# Recognition of ArsC by a nanobody

The target is the protein ArsC from Cyanophyceae: MKKVMFACRKNSCRSQIAEGFAKTLGVGKIAVTSSGLEAAKVHPGAIEVMGEIGIDITDQTSKSIRDFNPEDYDAVISLCGCGVNLPEGWVLQEIFEDWLIDDPDGQPMETFRRVRDEIKAKVIRLIEQLSR

The starting binder is a nanobody (VHH): QVKLEESGGGLVQAGGSLRLSCAASGRDLSIFAFGWFRQTPGKERELVAAISGETGETHYADSVKGRFTISRDNAKSTVYLQMNSLKPEDTAVYYCAAKDSLDRRVYWGPGTQVTVSS

This is the structural model for those sequences.
Amino acid sequence: MKKVMFACRKNSCRSQIAEGFAKTLGVGKIAVTSSGLEAAKVHPGAIEVMGEIGIDITDQTSKSIRDFNPEDYDAVISLCGCGVNLPEGWVLQEIFEDWLIDDPDGQPMETFRRVRDEIKAKVIRLIEQLSR
Amino acid sequence: QVKLEESGGGLVQAGGSLRLSCAASGRDLSIFAFGWFRQTPGKERELVAAISGETGETHYADSVKGRFTISRDNAKSTVYLQMNSLKPEDTAVYYCAAKDSLDRRVYWGPGTQVTVSS
């Protein structure tokens, strides 16, 4: 079973949404978590837009990527264009991608919903790729 | 047990080019990814370029985009860094790194000095 790290700068929104989708849609197919270059808090907007579609992420936490061992993982996905700033071992993965998803912080909820749906589509494709 | 050896470093004038090579050796090599990193005295080691997977998606630090190219020759278990339009700020020790697919460990070479004079 492939292990996936989703990352963004603060692990507050985009990477939390990705974790929520991957845990829900990837059950029995992939192992996932999320982290950031620095830890912060899970964004209320992320919780809200995932709740709108029946996915509860209130138990997810914002975590520092420095607390994880890159040798335990097969893939790292940056959602923020910050992939090249990850600690050294993270860029040396079987899969290293940067999805460059818009940051919805400070934007209307309509933007959070668009970002959520974009992440869902990419997570579905990733699960299919890693399950082959 | 993967062993990495860099070559191709040296002294070059600003605007010049160098090509670094890094050969991986060991039994039953199956390398996921290679990377080039660099370090100047008093600073943290930073990513320069990475090439991941068998089909080779590449990533570059912003400071080197358009000037440096990473490539690999899987038959030789070798990764290259073509460095063009070199600048004095590119002066550093350049390290090769690789992740082995069998044990998932990251291995590092001893480094090679690149010095760019103005």
């Amino acid at each position: 079973m492939k292990k996936v790290m989703f990352a963004c700068r603060k692990n507050s929104c985009r990477s939390q949404i990705a974790e929520g989708f991957a845990k829900t849609l990837g059950v029995g197919k992939i192992a996932v978590t999320s982290s950031g270059l620095e830890a912060a808090k899970v964004h209320p907007g992320a919780i809200e837009v995932m709740g709108e579609i029946g996915i509860d992420i209130t138990d997810q936490t914002s975590k520092s990527i420095r607390d994880f061992n890159p040798e335990d993982y097969d893939a790292v996905i940056s959602l923020c264009g910050c992939g090249v700033n990850l600690p050294e071992g993270w860029v040396l993965q079987e899969i290293f991608e940067d999805w460059l998803i818009d940051d919805p912080d400070g934007q209307p909820m309509e933007t959070f919903r668009r970002v959520r749906d974009e992440i869902k589509a990419k997570v579905i494709r990733l699960i299919e790729q890693l399950s082959r | 047990q993967v062993k990495l050896e860099e070559s191709g470093g040296g002294l070059v004038q600003a605007g010049g080019s160098l090509r670094l090579s890094c050969a991986a050796s060991g039994r039953d090599l199956s390398i996921f990814a290679f990377g080039w990193f660099r370090q100047t005295p008093g600073k943290e080691r930073e990513l320069v370029a990475a090439i991941s997977g068998e089909t080779g998606e590449t990533h570059y630090a912003d400071s080197v985009k358009g000037r440096f190219t990473i490539s690999r020759d899987n038959a030789k278990s070798t990764v290259y860094l073509q460095m063009n339009s070199l600048k004095p700020e590119d002066t550093a020790v350049y390290y090769c790194a690789a992740k082995d697919s069998l044990d998932r460990r990251v291995y590092w070479g001893p480094g090679t000095q690149v010095t760019v004079s103005s």

All structures and binding effects here are computed predictions, and experiments might show something different. Residues are numbered sequentially along each chain, not by an antibody scheme.

The site on ArsC combines hydrophobic side chains (Val84, Val91, Leu92, Phe96) with many acidic ones (Glu71, Asp72, Asp74, Glu88, Glu94). The starting nanobody covers the hydrophobic part with Ala33, Phe37, Leu47, Ala50 and His59, while its CDR3 loop meets the target stretch from Pro70 to Asp74. Each round mutates the working design, the best binder so far.

## CDR2, CDR3 and the acidic surface

Round 1 introduces Gly53→Phe/Glu57→Arg/Lys99→Tyr, and the variant ranks far worse. In the working design, Lys99 hydrogen-bonds to target Gln93 and the backbone of Pro70 and Tyr73, an arrangement tyrosine is unlikely to reproduce. The variant cannot be placed reliably on ArsC, so its contacts are unknown and the other mutations may matter too.

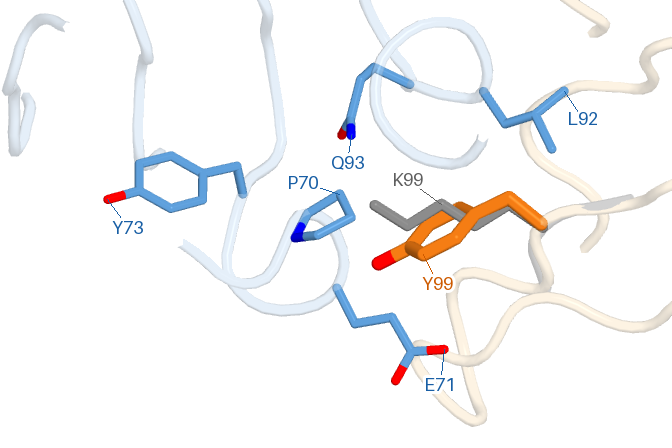
Lys99→Tyr is overlaid on the earlier pose, with the old side chain gray, the new one orange, and target Pro70, Tyr73, Leu92 and Gln93 blue. Here and below, any dashes link polar atoms that lie close in one sampled model; a bond that most other predictions lack is treated as absent in the text.

In round 2, Ser52→Glu/Ala97→Met/Arg104→Gly greatly reduces predicted binding and yields no dependable complex. Glycine cannot keep the salt bridge from Arg104 to target Asp74, and Glu52 would bring negative charge near target Glu94. Either could contribute.

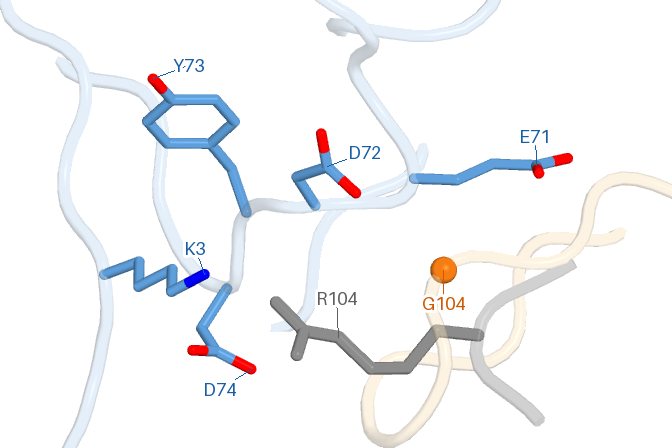
Arg104→Gly is overlaid on the earlier pose beside target Glu71, Asp72 and Asp74.

Round 3, Phe32→Arg/Gly53→Ala/Arg104→Tyr, is expected to reduce affinity sharply. The binding geometry is unresolved, but the mutations remove both the ring resting on target Glu94 and the charge paired with target Asp74.

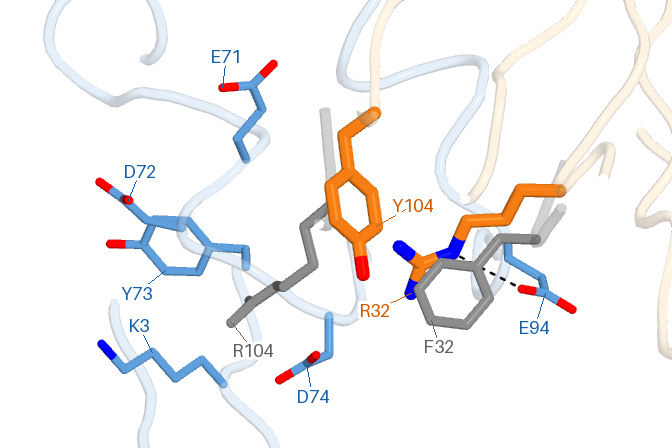
Arg104→Tyr and Phe32→Arg appear with target Asp72, Asp74 and Glu94.

With Ser52→Lys/Arg104→Lys, round 4 ranks better and becomes the working design. Where Ser52 only grazed ArsC, Lys52 hydrogen-bonds to the backbone of target Val91 and Gln93 and lies against Glu94 and Phe96. The backbone of binder residues 53 to 55 also gains hydrogen bonds to target Glu94.

Lys104 keeps the salt bridge to target Asp74 and shifts its hydrogen bond from the backbone of Asp72 to that of Tyr73. Closer engagement of CDR2 plausibly outweighs the lost salt bridge between binder Arg45 and target Glu88, though neither mutation is tested alone.

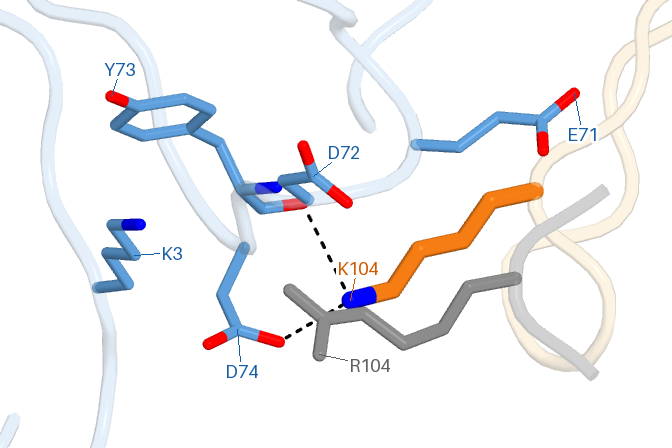
Arg104→Lys is shown with target Glu71, Asp72, Tyr73 and Asp74.

## Around target Leu92 and Glu94

Round 5 brings Ala33→Ser/Glu57→Ile/Lys99→Arg, and predicted binding is essentially unchanged. Ser33 adds hydrogen bonds to target Glu94 and the Leu92 backbone. Arg99 keeps the bond to target Gln93 but lacks the one Lys99 now makes to the Gly89 backbone, and binder Lys104 loses its bond to target Tyr73. Gains and losses may cancel, and the mutations are not kept.

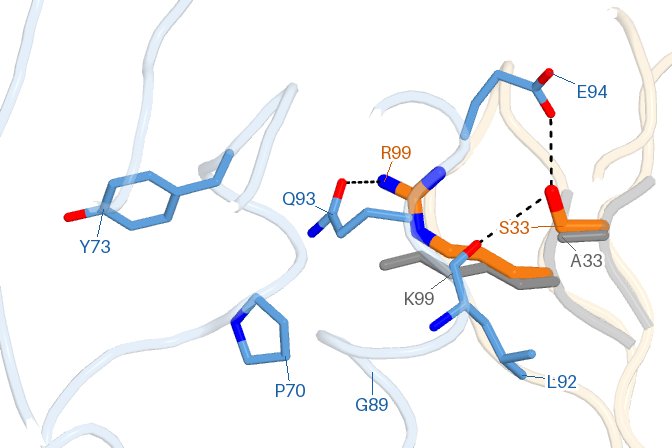
Lys99→Arg and Ala33→Ser appear with target Gly89, Leu92, Gln93 and Glu94.

Lys52→Glu/Arg105→Phe/Val106→Thr, in round 6, ranks far worse, with no trustworthy placement. A carboxylate cannot donate the hydrogen bonds that Lys52 gives to the target backbone, and target Glu94 may repel it. This is a likely cause, since the other replaced residues make only marginal contact.

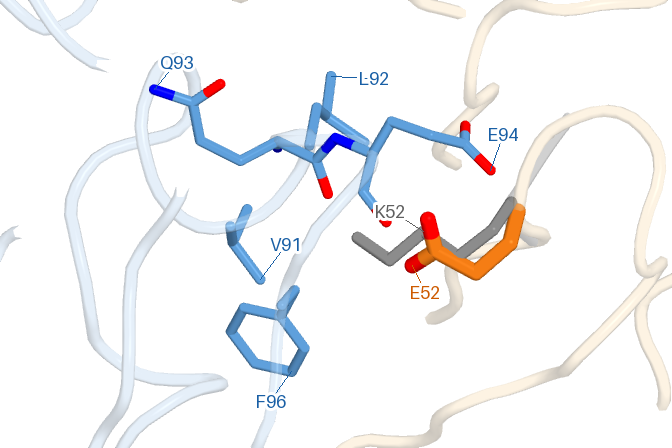
Lys52→Glu is overlaid on the earlier pose near target Val91, Gln93 and Glu94.

Round 7 tests Ala50→Phe/Thr55→Arg/Lys104→Asn, which is expected to reduce affinity greatly. No clear binding mode emerges. Asparagine lacks the charge that pairs with target Asp74, and phenylalanine may crowd the space near target Leu92.

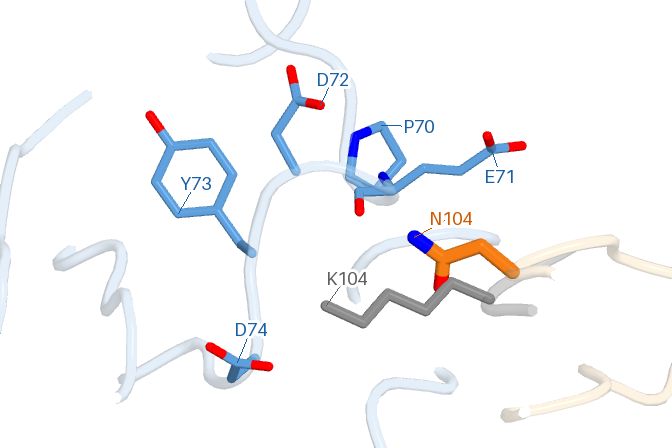
Lys104→Asn is overlaid on the earlier pose beside target Glu71, Tyr73 and Asp74.

After Ile31→Val/Gly35→Lys/Thr55→Val in round 8, predicted binding is much reduced and the complex is poorly defined. Binder Gly35 sits at the edge of contact with target Leu92, so lysine there may force a long, charged side chain into hydrophobic surroundings. Thr55 bonds to target Glu94 through its backbone, which valine could in principle also do.

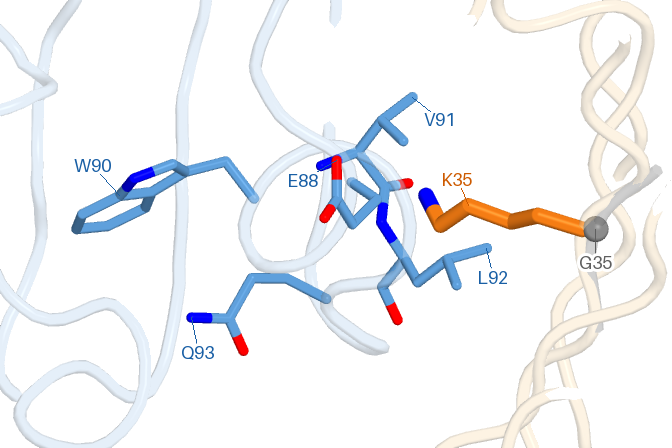
Gly35→Lys is overlaid on the earlier pose near target Glu88, Val91 and Leu92.

## The loops facing target Asp74 and Glu94

Round 9, His59→Phe/Ser101→Lys/Lys104→Tyr, ranks worse. Phe59 rests on target Phe96 as histidine did, and Lys101 finds no lasting partner. Tyr104 still touches target Glu71 but gives up the Asp74 salt bridge and the Tyr73 backbone bond, the most apparent explanation for the decline.

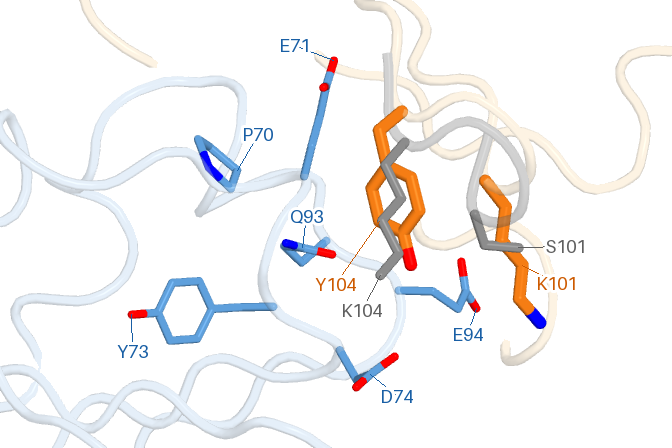
Lys104→Tyr and Ser101→Lys appear with target Glu71, Tyr73, Asp74 and Glu94.

In round 10, Glu54→Gly/Arg105→Tyr strongly reduces predicted binding, leaving no reliable structure to inspect. Removing Glu54 should relieve repulsion from target Glu94, but it also removes packing against that residue and may loosen CDR2. Tyr105 meanwhile takes away a positive charge near target Glu71.

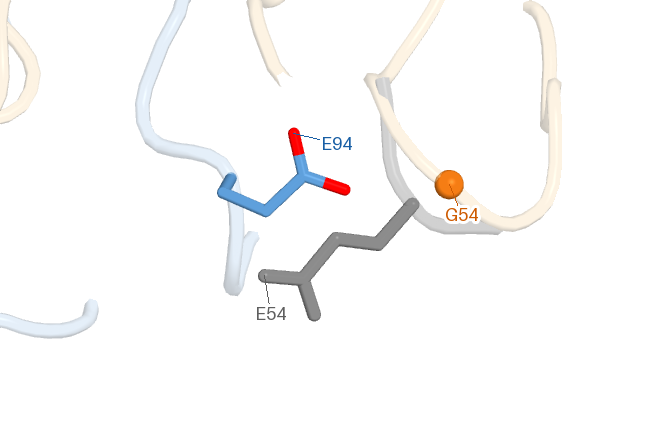
Glu54→Gly is overlaid on the earlier pose beside target Glu94.

Round 11 makes Lys104→Phe/Val106→Arg and ranks far worse, with the binder's position uncertain. Phenylalanine cannot pair with target Asp74, and arginine may fit poorly where Val106 brushes target Gly89 and Leu92. The working design remains that of round 4.

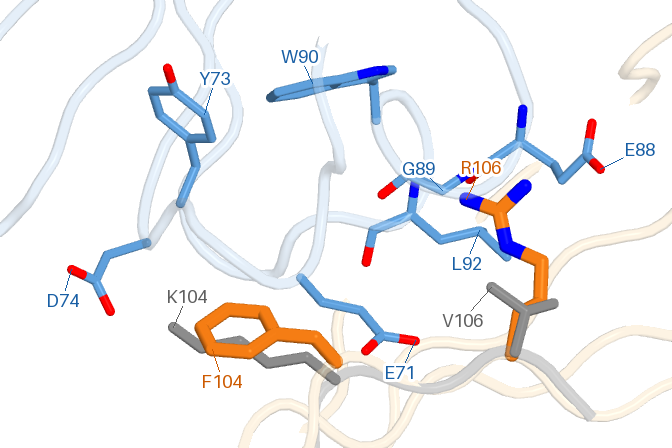
Lys104→Phe/Val106→Arg is overlaid on the earlier pose with target Glu71, Asp74, Gly89 and Leu92.

## The hydrophobic patch and its borders

Phe32→Val/Phe34→Met/Lys99→Arg, in round 12, is expected to enhance affinity, and all three mutations are carried forward. Val32 settles against target Glu94, where Phe32 no longer held a steady contact, while Met34 stays peripheral. Arg99 hydrogen-bonds to the backbone of target Pro70 and Tyr73 in place of Gly89, and binder Arg105 and Val106 regain contact with target Glu71.

A better-seated CDR3 may explain the gain. Arg99 did not make these backbone bonds in round 5, however, so any benefit seems to depend on the accompanying residues.

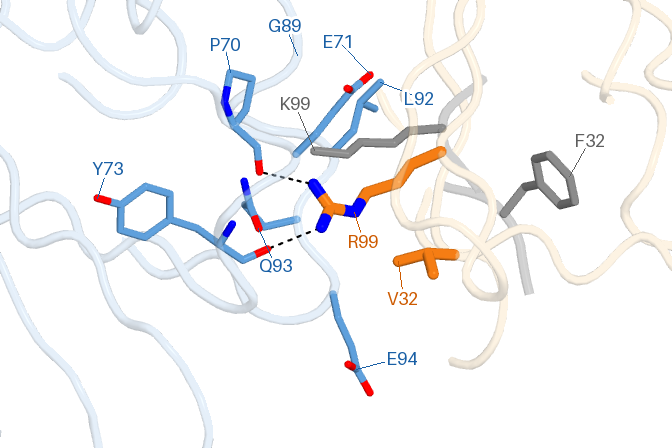
Lys99→Arg and Phe32→Val appear with target Pro70, Tyr73, Gly89 and Glu94.

Round 13 introduces Ala33→Ile/Ala50→Met, and predicted binding is reduced. The larger side chains touch more of the target, Ile33 adding Glu94 and Met50 adding Leu92. Yet binder Val32 leaves target Glu94, and Lys52 loses its bond to the target's Gln93 backbone. Extra bulk here may displace useful contacts nearby.

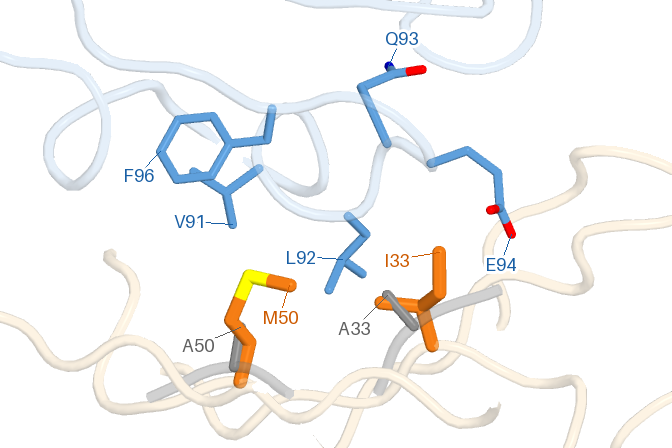
Ala33→Ile/Ala50→Met is shown against target Val91, Leu92 and Glu94.

With Met34→Phe/Ala50→Ser/Ala97→Pro, round 14 ranks far worse. Phe34 remains peripheral, Ser50 still meets target Val91, and Pro97 gains contact with target Leu92 as binder Phe37 loses it. These modest shifts do not explain so large a drop, although proline might distort the base of CDR3.

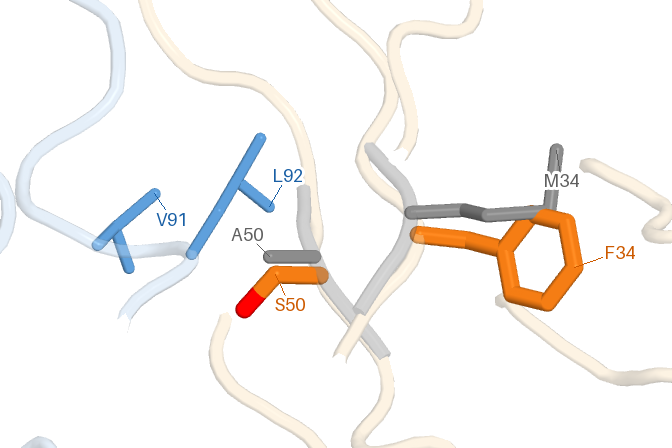
Ala50→Ser and Met34→Phe appear beside target Val91 and Leu92.

In round 15, Lys52→Arg/His59→Phe/Val106→Thr improves predicted binding and gives the new working design. Arg52 keeps the bonds to the backbone of target Val91 and Gln93 and extends them to Glu94, while losing contact with Phe96. Phe59 reaches target Val84 as well as Phe96, and Thr106 preserves the backbone bond to target Glu71.

Arginine's broad hydrogen-bonding group suits exposed carbonyls, and phenylalanine suits the hydrophobic patch. Their shares cannot be separated, and both Phe59 and Thr106 have appeared in poorer variants.

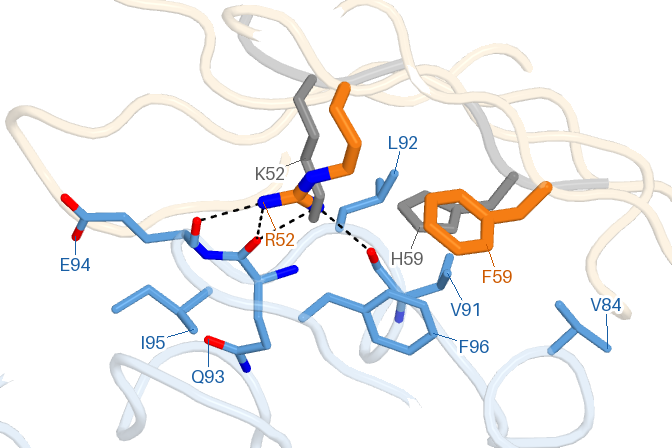
Lys52→Arg and His59→Phe appear with target Val84, Val91, Gln93, Glu94 and Phe96.

Round 16, Val32→Ile/Ala33→Glu/Arg99→Lys, is expected to reduce affinity and is not kept. Ile32 fails to hold target Glu94, Lys99 lacks the bonds to the backbone of target Pro70 and Tyr73, and binder Phe59 slips from target Val84. Glu33 still lies on target Leu92, where its charge may be unwelcome.

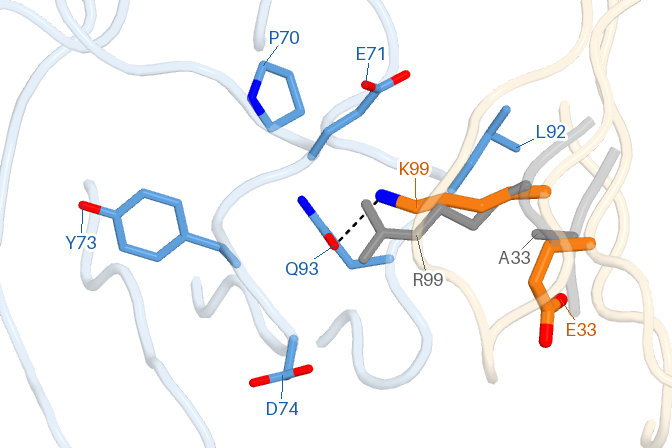
Arg99→Lys and Ala33→Glu appear with target Pro70, Tyr73, Leu92 and Gln93.

## The interface as a whole

The best design is that of round 15: QVKLEESGGGLVQAGGSLRLSCAASGRDLSIVAMGWFRQTPGKERELVAAIRGETGETFYADSVKGRFTISRDNAKSTVYLQMNSLKPEDTAVYYCAARDSLDKRTYWGPGTQVTVSS

It carries Phe32→Val/Phe34→Met/Ser52→Arg/His59→Phe/Lys99→Arg/Arg104→Lys/Val106→Thr and ranks far better than the start. Its confidently predicted interface also includes framework salt bridges, from binder Glu44 to target Arg66 and from binder Arg45 to target Glu88.

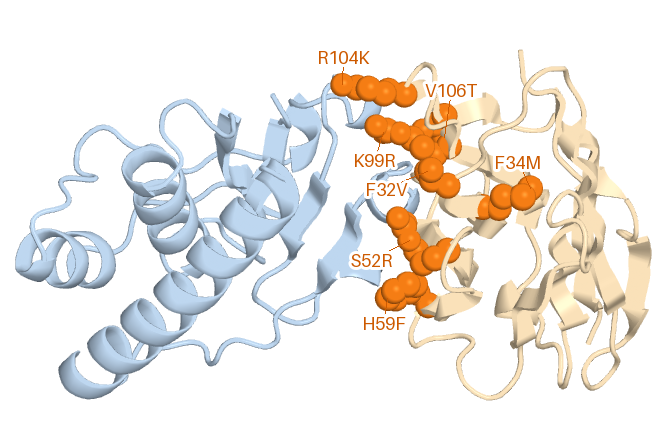
The final complex shows ArsC in pale blue and the nanobody in pale orange, with side chains that differ from the start as orange spheres.

The predictions favor a binder that surrounds a close hydrophobic fit with positively charged hydrogen-bond donors. Position 52 suits arginine or lysine, directed at the target backbone around Val91 and Gln93. Position 99 suits a basic residue, arginine in the best design, bonded to the backbone of target Pro70 and Tyr73. Position 104 suits lysine or arginine opposite target Asp74, and every variant without that charge ranks lower.

Over target Val84, Val91, Leu92 and Phe96, the favored surface combines small alanines at binder positions 33 and 50 with the larger hydrophobic Phe37, Leu47 and Phe59. Alongside, binder Val32 rests on target Glu94.

The predictions disfavor glutamate at binder position 33 or 52, added bulk at 33 and 50, lysine at 35, proline at 97 and tyrosine at 99. Because every round combines mutations, each of these preferences is an inference from grouped changes.